The binder covered a largely nonpolar patch on a C40 family peptidase from Roseobacteraceae, where the first few residues of the target chain lay beside the end of a helix, short stretches of strand and two loop prolines. The patch offered hydrophobic side chains to pack against and exposed backbone for hydrogen bonding. Nothing here was measured experimentally: all structures and binding effects were computational predictions.

The target sequence, possibly one domain of a larger protein, was: MTFSSFVGIPHLDLGLTRAGADCYGLVWLVYAEALGVELPRHDCIVAAETPPAERAAHIAGGLASGPWRRVEQIRPFDLLLFNVRAQGDHVAVAVTPRLMLHNHARSQSAIVDFNVTPWPRRFAGAYRHESQ

The starting binder, a 124-residue nanobody, was: QVQLQESGGGLVQAGDSLRLSCAASGRTSSIKSMGWFRQAPGKEREFVAGIILRGGSTHYADFVKGRFTISRDNVKNTVYLQMNSLKPEDTAVYYCAAGRTNIILESEDYVDYWGQGTQVTVSS

Structure prediction before any mutation:
């Protein structure tokens, strides 16, 4: 498969399928299909109606204690963290050191250059899974 | 601990065909994707063709559409590039590439192992 085969997946809160996925659900699909790695399901990511600061704390806790390590140089498959409505509330998967695959509400999954506005100002870190 | 050995390069005339081979050895069970890149003099190395070993799905750069075919022999741990209707602009060193993921190797960023390269020269 190519990374482009994950483009066009509709956004669906708590979705983990090609018929619908949220930002984390897209990362989960990529890891399952491309790497054969099963990440935890959404019970590590709270629902969208959770207050932004509480969502950010859950994400930060998972990244600090899980199979993830923070990295300075981005490689394909790295998890990218962004501040959209709160600190650390949006995740994507790196396609290259410049491109990411992500999905957000009211849209569908896309590959975008995260060095183009608004993403540089939103960037909060990159993380590498221990299997990589 | 994977070694890639290209063969089949050489000098041919425009319009001719050529078949490149790449044999993988060592810890080949870790390889899930293979492909070909090329580098012409004074140019950056560019993707040519890729294949996922399980299932055999393929992808090609736009410039080789219809002329080149990638294939695999999983028993021999070998991939092939059949190059038809060769043009002088196809002159390059061709590199075999391998990766440990199920992603087509359309970027050097996805490549885990490289071959040494084989020269293809197409005269007019």
């Amino acid at each position: 498969m190519t990374f482009s085969s994950f483009v066009g997946i509709p956004h669906l809160d708590l979705g983990l399928t090609r018929a619908g996925a949220d930002c984390y659900g897209l990362v989960w699909l990529v890891y399952a299909e491309a790497l054969g790695v099963e990440l935890p399901r959404h019970d590590c990511i709270v629902a969208a109606e959770t207050p932004p600061a509480e969502r950010a704390a859950h994400i930060a806790g998972g990244l600090a204690s899980g199979p993830w390590r923070r990295v300075e140089q981005i490689r394909p498959f790295d998890l990218l963290l962004f501040n959209v409505r709160a600190q650390g509330d949006h995740v994507a998967v790196a396609v290259t050191p410049r491109l990411m695959l992500h999905n957000h509400a009211r849209s569908q999954s896309a590959i975008v250059d995260f060095n183009v506005t608004p993403w540089p100002r939103r960037f909060a870190g990159a993380y590498r899974h221990e299997s990589q | 601990q994977v070694q890639l050995q290209e063969s089949g390069g050489g000098l041919v005339q425009a319009g001719d065909s050529l078949r490149l081979s790449c044999a993988a050895s060592g810890r080949t069970s870790s390889i899930k994707s293979m492909g070909w890149f090329r580098q012409a003099p004074g140019k950056e190395r560019e993707f040519v063709a890729g294949i996922i070993l399980r299932g055999g799905s393929t992808h090609y750069a736009d410039f080789v559409k219809g002329r080149f075919t990638i294939s695999r022999d999983n028993v021999k741990n070998t991939v092939y590039l059949q190059m038809n209707s060769l043009k002088p602009e196809d002159t390059a060193v061709y590199y075999c590439a391998a990766g440990r993921t199920n992603i087509i190797l359309e970027s050097e960023d996805y490549v885990d192992y490289w071959g040494q390269g084989t020269q293809v020269t197409v005269s007019s």

Numbering ran sequentially along each chain, without an antibody numbering scheme. The binder made its main contacts through CDR3, its third antigen-binding loop. Its Thr101 rested on target Leu35 and Phe77, and its Ile103 sat among target Met1, Thr2, Phe3, Ala34 and Phe77. On either side of Ile103, binder Asn102 and Ile104 formed backbone hydrogen bonds with the target. Further along, binder Asp109 and Tyr110 covered the area around target Pro76, Val95 and Pro97. Every mutation was made in the binder, and each variant was compared with the reference, the best design up to that point.

Variant Asn102 to Trp behaved in the prediction as a weaker binder. The asparagine had packed on target Ala34 and made backbone-to-backbone hydrogen bonds with Met1 and Ala34. With tryptophan, no reliable placement on the target emerged. Such bonds do not require a particular side chain, but the bulky ring may have been hard to accommodate in the loop as it then stood.

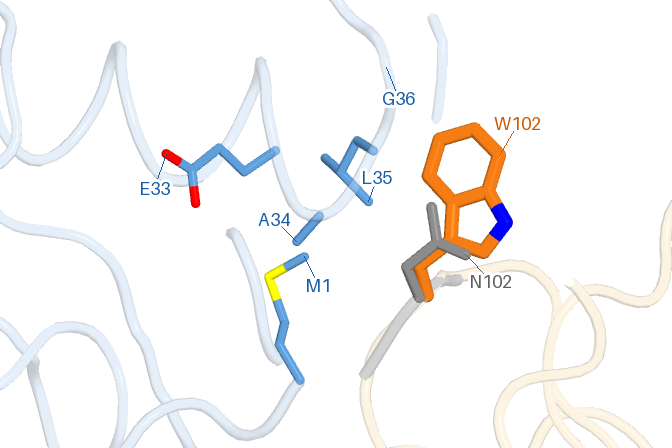
Binder Asn102 to Trp near target Met1, Glu33, Ala34 and Leu35, with the old side chain gray, the new one orange and target residues blue. These views use one predicted model apiece and draw its polar contacts as dashes; the text goes by what most predictions agree on, which may be fewer bonds.

Against the target, Glu106 to Asp made for a worse predicted binder. This CDR3 glutamate had only grazed target Thr2 and Phe3, and the shorter aspartate, with the same charge, left the binding arrangement uncertain. So light a contact did not explain the loss.

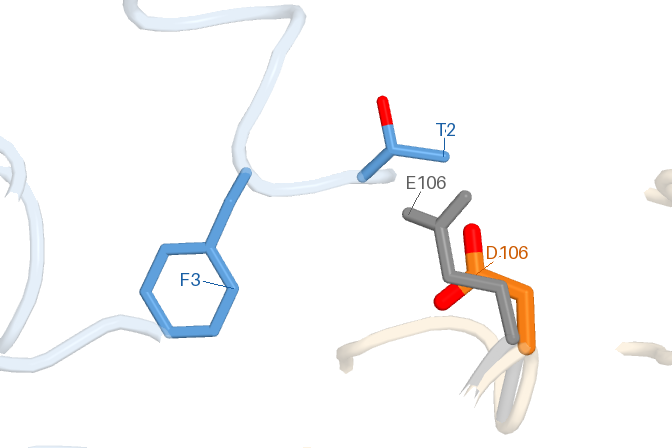
Binder Glu106 to Asp beside target Thr2 and Phe3.

Tyr110 to Met was annotated as probably a worse binder in the model. The tyrosine had lain against target Phe3, Pro76 and Val95 and hydrogen-bonded to the Val95 backbone. The methionine variant could not be placed with confidence. Methionine kept the nonpolar character but lacked the ring and hydroxyl, which this version of the loop may have relied on.

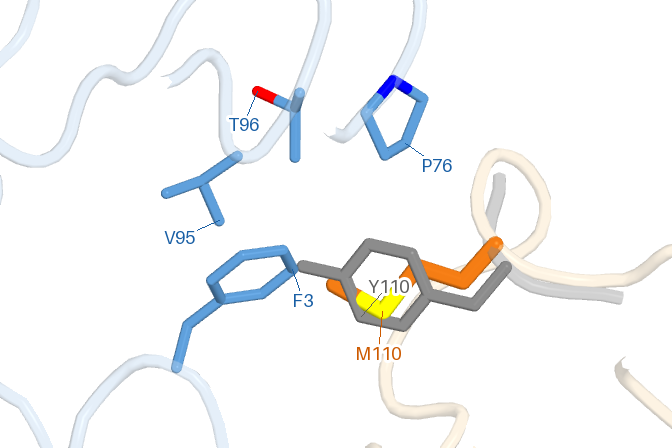
Binder Tyr110 to Met among target Phe3, Pro76, Val95 and Thr96.

Variant Ser107 to Asn, assessed against the target, showed a predicted gain in affinity. Both side chains merely brushed target Thr96. The new contact appeared elsewhere in CDR3, where binder Asn102 gained a hydrogen bond to the backbone of target Glu33. This suggested that the longer amide side chain acted indirectly, by adjusting how the loop sat. The variant became the reference.

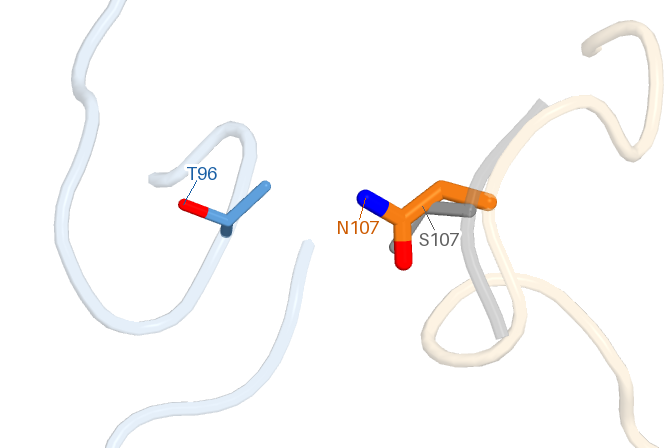
Binder Ser107 to Asn next to target Thr96.

With Asp109 to Tyr, the binder was expected to hold the target about as tightly as the reference did. Aspartate had packed only on target Pro76 in this reference, whereas tyrosine also reached Thr96 and Pro97. Aromatic rings pack well against prolines, but binder Asn102 lost its bond to target Glu33, and the two effects may have cancelled. The mutation was not kept.

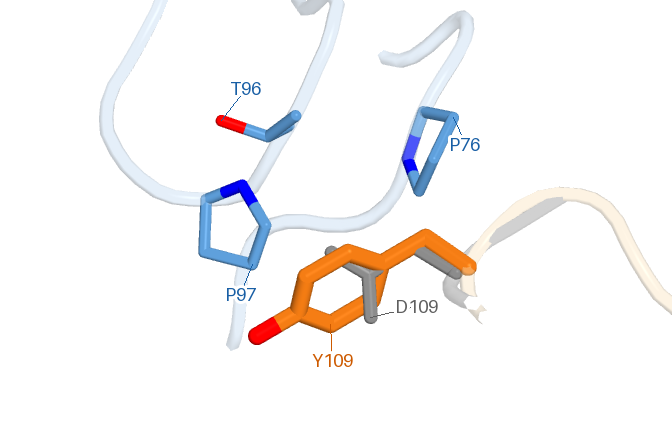
Binder Asp109 to Tyr near target Pro76, Thr96 and Pro97.

For Ile103 to Leu, the short version was much worse predicted binding. Isoleucine had filled the hollow formed by target Met1, Thr2, Phe3, Ala34 and Phe77, and the leucine variant found no dependable fit. The two residues are equal in size but branch at different carbons, so shape probably mattered here, at least with the neighboring binder residues unchanged.

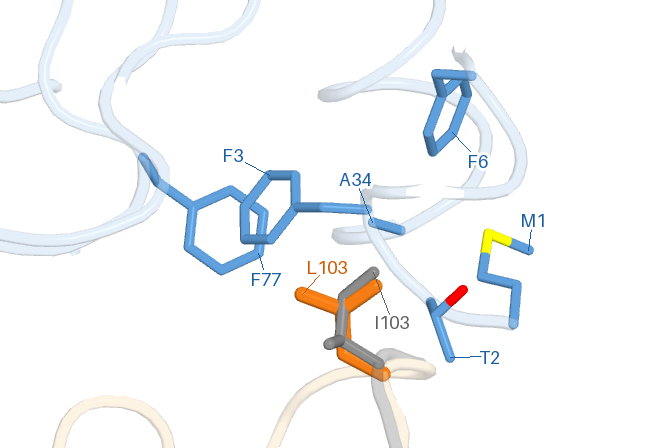
Binder Ile103 to Leu among target Met1, Thr2, Phe3, Phe6, Ala34 and Phe77.

The variant combining Asn102 to Tyr, Asp109 to Arg and Tyr110 to Leu behaved as a badly compromised binder in the model. The original residues had bonded to target Met1, Glu33 and Ala34 at one end of the site and packed on Phe3, Pro76 and Val95 at the other. No clear bound arrangement remained. Added bulk, a reversed charge and a lost ring arrived together, so none could be blamed alone.

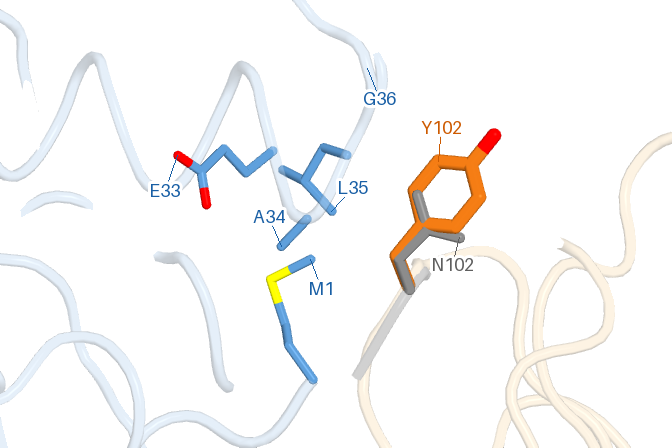
Binder Asn102 to Tyr near target Met1, Glu33, Ala34 and Leu35, with the variant laid onto the earlier design's pose.

Together, Ile104 to Val, Asn107 to Thr and Tyr110 to Val made for a far worse predicted binder. Ile104 had packed on target Thr2 while bonding to the Met1 backbone, Asn107 had skimmed Thr96, and Tyr110 had covered Phe3, Pro76 and Val95. The variant's position on the target was unresolved. Its short, branched side chains may have left too little surface for packing, and it also gave up the helpful asparagine.

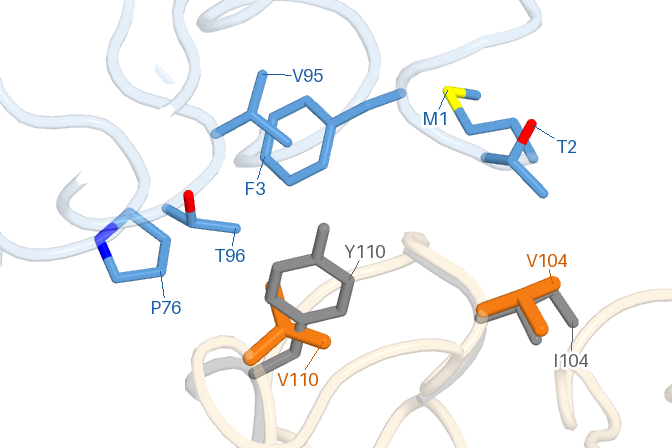
Binder Tyr110 to Val and Ile104 to Val near target Met1, Thr2, Phe3, Pro76 and Val95.

Ile103 to Met, Ile104 to Thr and Asp109 to Leu were jointly annotated as probably a much worse binder in the model. The two isoleucines had held the start of the target chain, and Asp109 had touched target Pro76. No trustworthy complex was obtained. A flexible methionine followed by a small polar threonine plausibly loosened the core, although the effect of Leu109 could not be separated out.

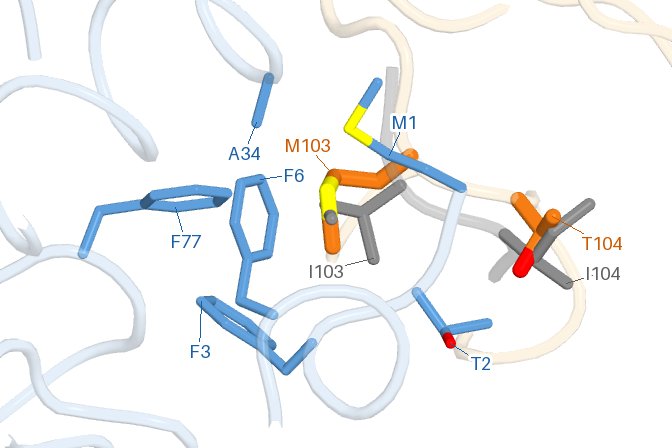
Binder Ile103 to Met and Ile104 to Thr around target Met1, Thr2, Phe3, Ala34 and Phe77.

The variant with Ile52 to Tyr, Ser57 to Gly and Ile103 to Leu showed a large loss in computed affinity. Binder Ile52 and Ser57, in CDR2, had been in only faint contact with target Met1, while Ile103 had occupied the hollow. Again the binder could not be positioned reliably. Leu103 alone had already been very costly in this reference, so the result said little about the larger ring or the flexible glycine in CDR2.

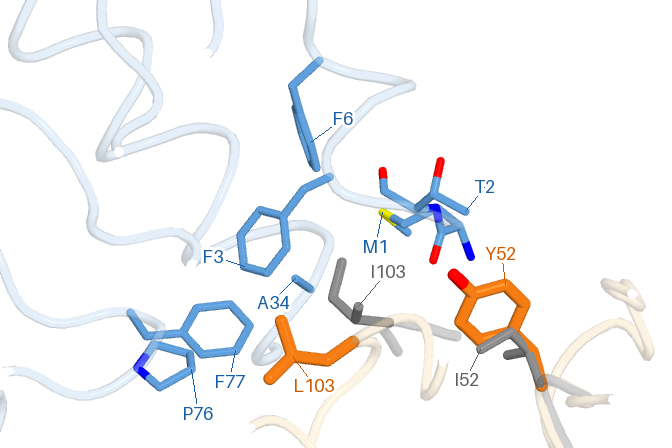
Binder Ile103 to Leu and Ile52 to Tyr near target Met1, Phe3, Ala34 and Phe77, with the variant laid onto the earlier design's pose.

With Ile103 to Phe, Asn107 to Thr and Tyr110 to Leu, the binder was expected to hold the target far more loosely. Ile103 and Tyr110 had both packed on target Phe3, with Asn107 lying lightly by Thr96, and the variant had no well-defined binding mode. A rigid ring may have crowded the hollow, though the other mutations could equally have contributed.

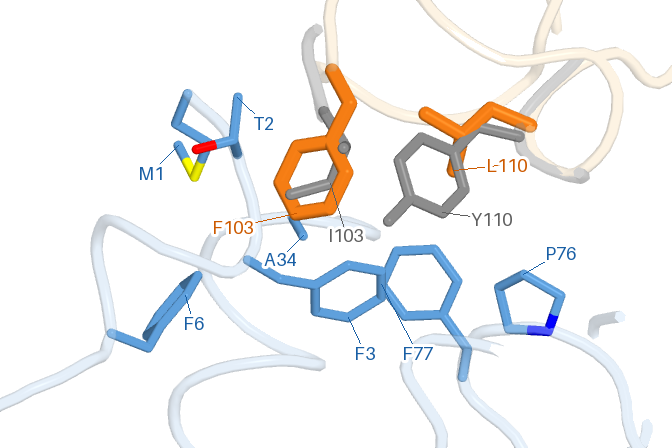
Binder Ile103 to Phe and Tyr110 to Leu near target Met1, Phe3, Ala34, Pro76 and Phe77.

For Tyr110 to Met, now made in the Asn107 reference, the short version was much worse predicted binding. The tyrosine's packing on target Phe3, Pro76 and Val95 gave way to an uncertain placement. Asn107 was apparently not enough to make up for the missing ring.

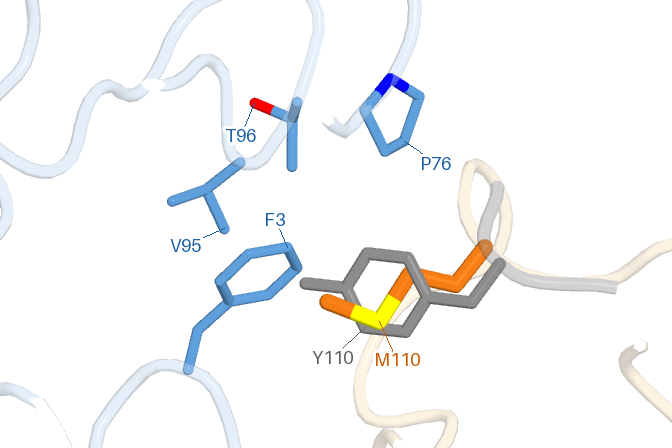
Binder Tyr110 to Met beside target Phe3, Pro76, Val95 and Thr96.

The variant combining Asn102 to Trp, Ile103 to Leu and Tyr110 to Met behaved in the prediction as an improved binder. Trp102 kept the packing and backbone bond with target Ala34 but gave up the bonds to Met1 and Glu33. Leu103 touched the same target residues as isoleucine had, and Met110 kept Phe3 and Pro76 while losing Val95. Elsewhere, binder Thr101 left target Leu35 and gained a hydrogen bond to the Ala34 backbone, binder Ile52 closed onto Met1, and binder Glu106 onto Thr2.

Each of these mutations had been unfavorable alone, so the gain seemed to come from the combination, perhaps because the loop settled into a slightly different seat. All three were carried forward, with Asn107, as the new reference.

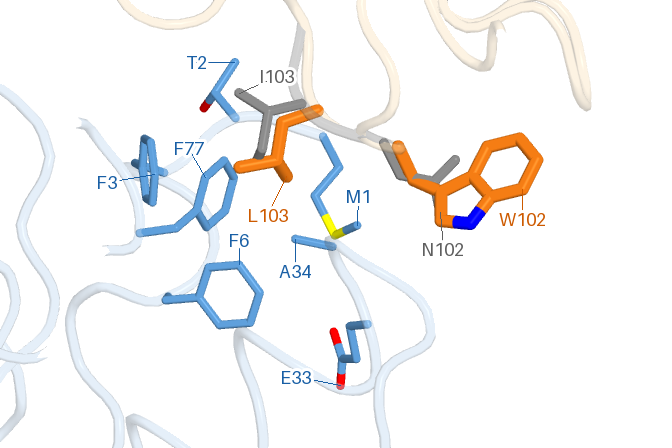
Binder Ile103 to Leu and Asn102 to Trp near target Met1, Thr2, Phe3, Glu33, Ala34 and Phe77.

Against the target, Ile52 to Met, Thr101 to Ser and Ile104 to Val made for a far worse predicted binder. Ile52 had packed on target Met1, Thr101 had engaged Ala34 and Phe77, and Ile104 had held Met1 and Thr2. The modelled complex became unreliable. Trimming a carbon from residues on both sides of Leu103 may have loosened the fit, with the role of Met52 unknown.

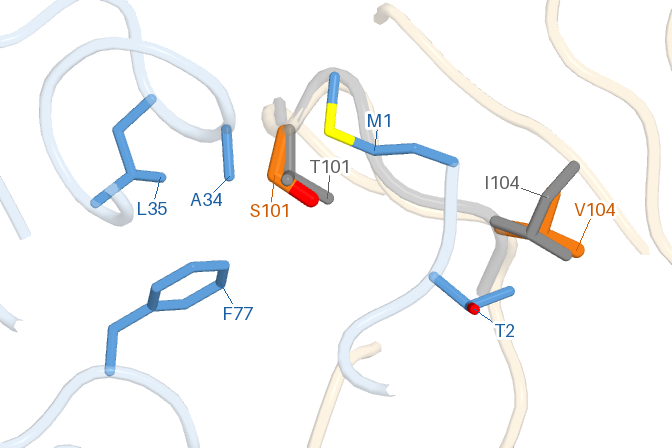
Binder Thr101 to Ser and Ile104 to Val near target Met1, Thr2, Ala34, Leu35 and Phe77.

Ser57 to Leu, Arg100 to Tyr and Leu103 to Met were jointly annotated as probably a much worse binder in the model. Ser57 had only grazed target Met1, and Arg100 had done the same at Leu35 and Ser131, whereas Leu103 had filled the hollow. No convincing placement was found. Losing the branched side chain at the center was a plausible cause, but it was not tested alone.

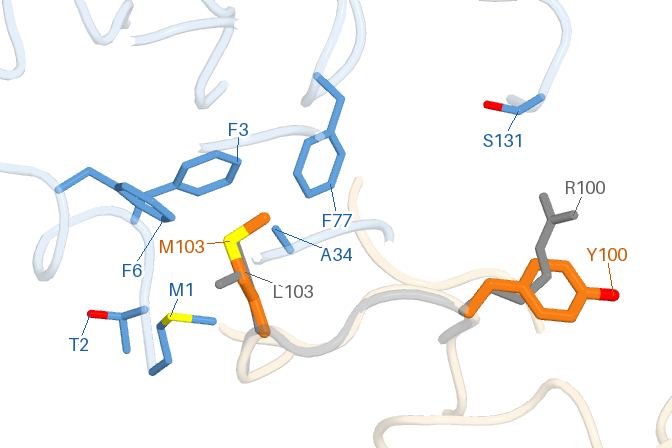
Binder Leu103 to Met and Arg100 to Tyr near target Met1, Phe3, Ala34, Phe77 and Ser131, with the variant laid onto the earlier design's pose.

Variant Thr101 to Ser, assessed on its own, showed a predicted loss in affinity. Serine still packed on target Phe77 but no longer hydrogen-bonded to the Ala34 backbone. Binder Ile52 also came away from target Met1, and binder Asn107 lost a hydrogen bond that it made to the target's Val95 backbone in the reference. Since both residues carry a hydroxyl, threonine's methyl group probably helped to orient the side chain and steady the loop.

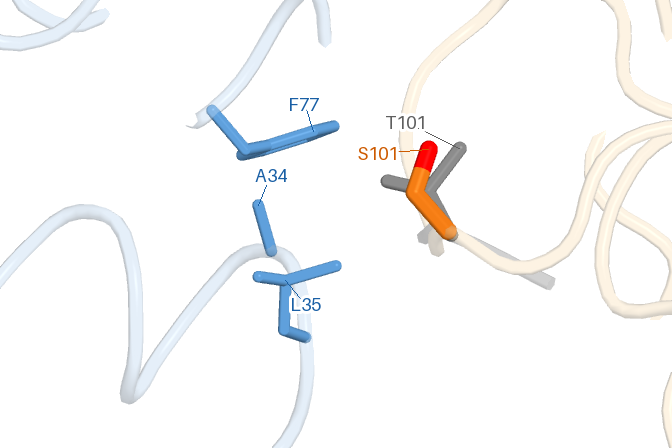
Binder Thr101 to Ser beside target Ala34, Leu35 and Phe77.

With Asp109 to Tyr, this time alongside Trp102, Leu103 and Met110, the binder was expected to hold the target far more tightly. Tyrosine packed on target Pro76 and Pro97, as aspartate had in this reference, and binder Asn107 gained packing on Thr96. A broad ring likely suited the prolines better than a small charged group. The bond to target Glu33, lost when this mutation was tried earlier, was already absent, which may partly explain the different outcome. The mutation was kept.

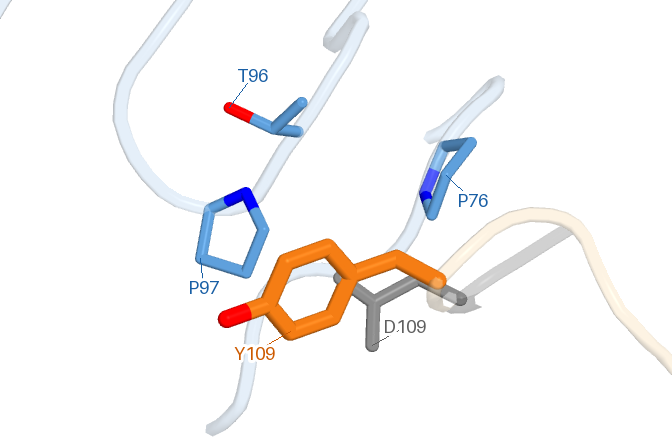
Binder Asp109 to Tyr among target Pro76, Thr96 and Pro97.

That variant was the best design overall, carrying Asn102 to Trp, Ile103 to Leu, Ser107 to Asn, Asp109 to Tyr and Tyr110 to Met. Its predicted binding was far better than that of the starting nanobody, although confidence in the modelled interface was only moderate.

The final sequence was: QVQLQESGGGLVQAGDSLRLSCAASGRTSSIKSMGWFRQAPGKEREFVAGIILRGGSTHYADFVKGRFTISRDNVKNTVYLQMNSLKPEDTAVYYCAAGRTWLILENEYMVDYWGQGTQVTVSS

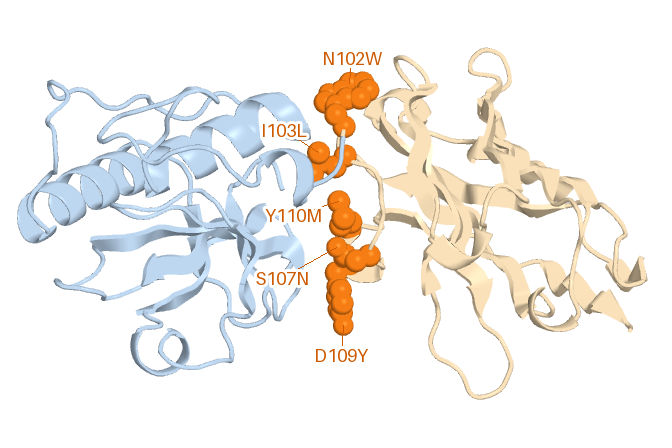
The whole final complex, with the target pale blue, the binder pale orange and side chains that differ from the start as orange spheres.

On this target, the predictions favored a CDR3 that placed a branched aliphatic side chain at position 103, in the hollow between target Met1, Phe3, Ala34 and Phe77. Around it they favored Thr101 and the backbone of residue 102 bonding to target Ala34, and Ile104 holding Met1 and Thr2. On the other side they favored Asn107 by target Val95 and Thr96, a hydrophobic residue at 110 against Phe3 and Pro76, and, in the remodelled loop, Tyr109 over the prolines. Binder Ile52 and His59 added support at target Met1 and Thr2.

The predictions argued against shortening Thr101 or Glu106. Variants with smaller residues at 104, or Met or Phe at 103, also fared poorly, though always in combinations. Above all, they favored Trp102, Leu103 and Met110 as a set and disfavored introducing any one of them alone.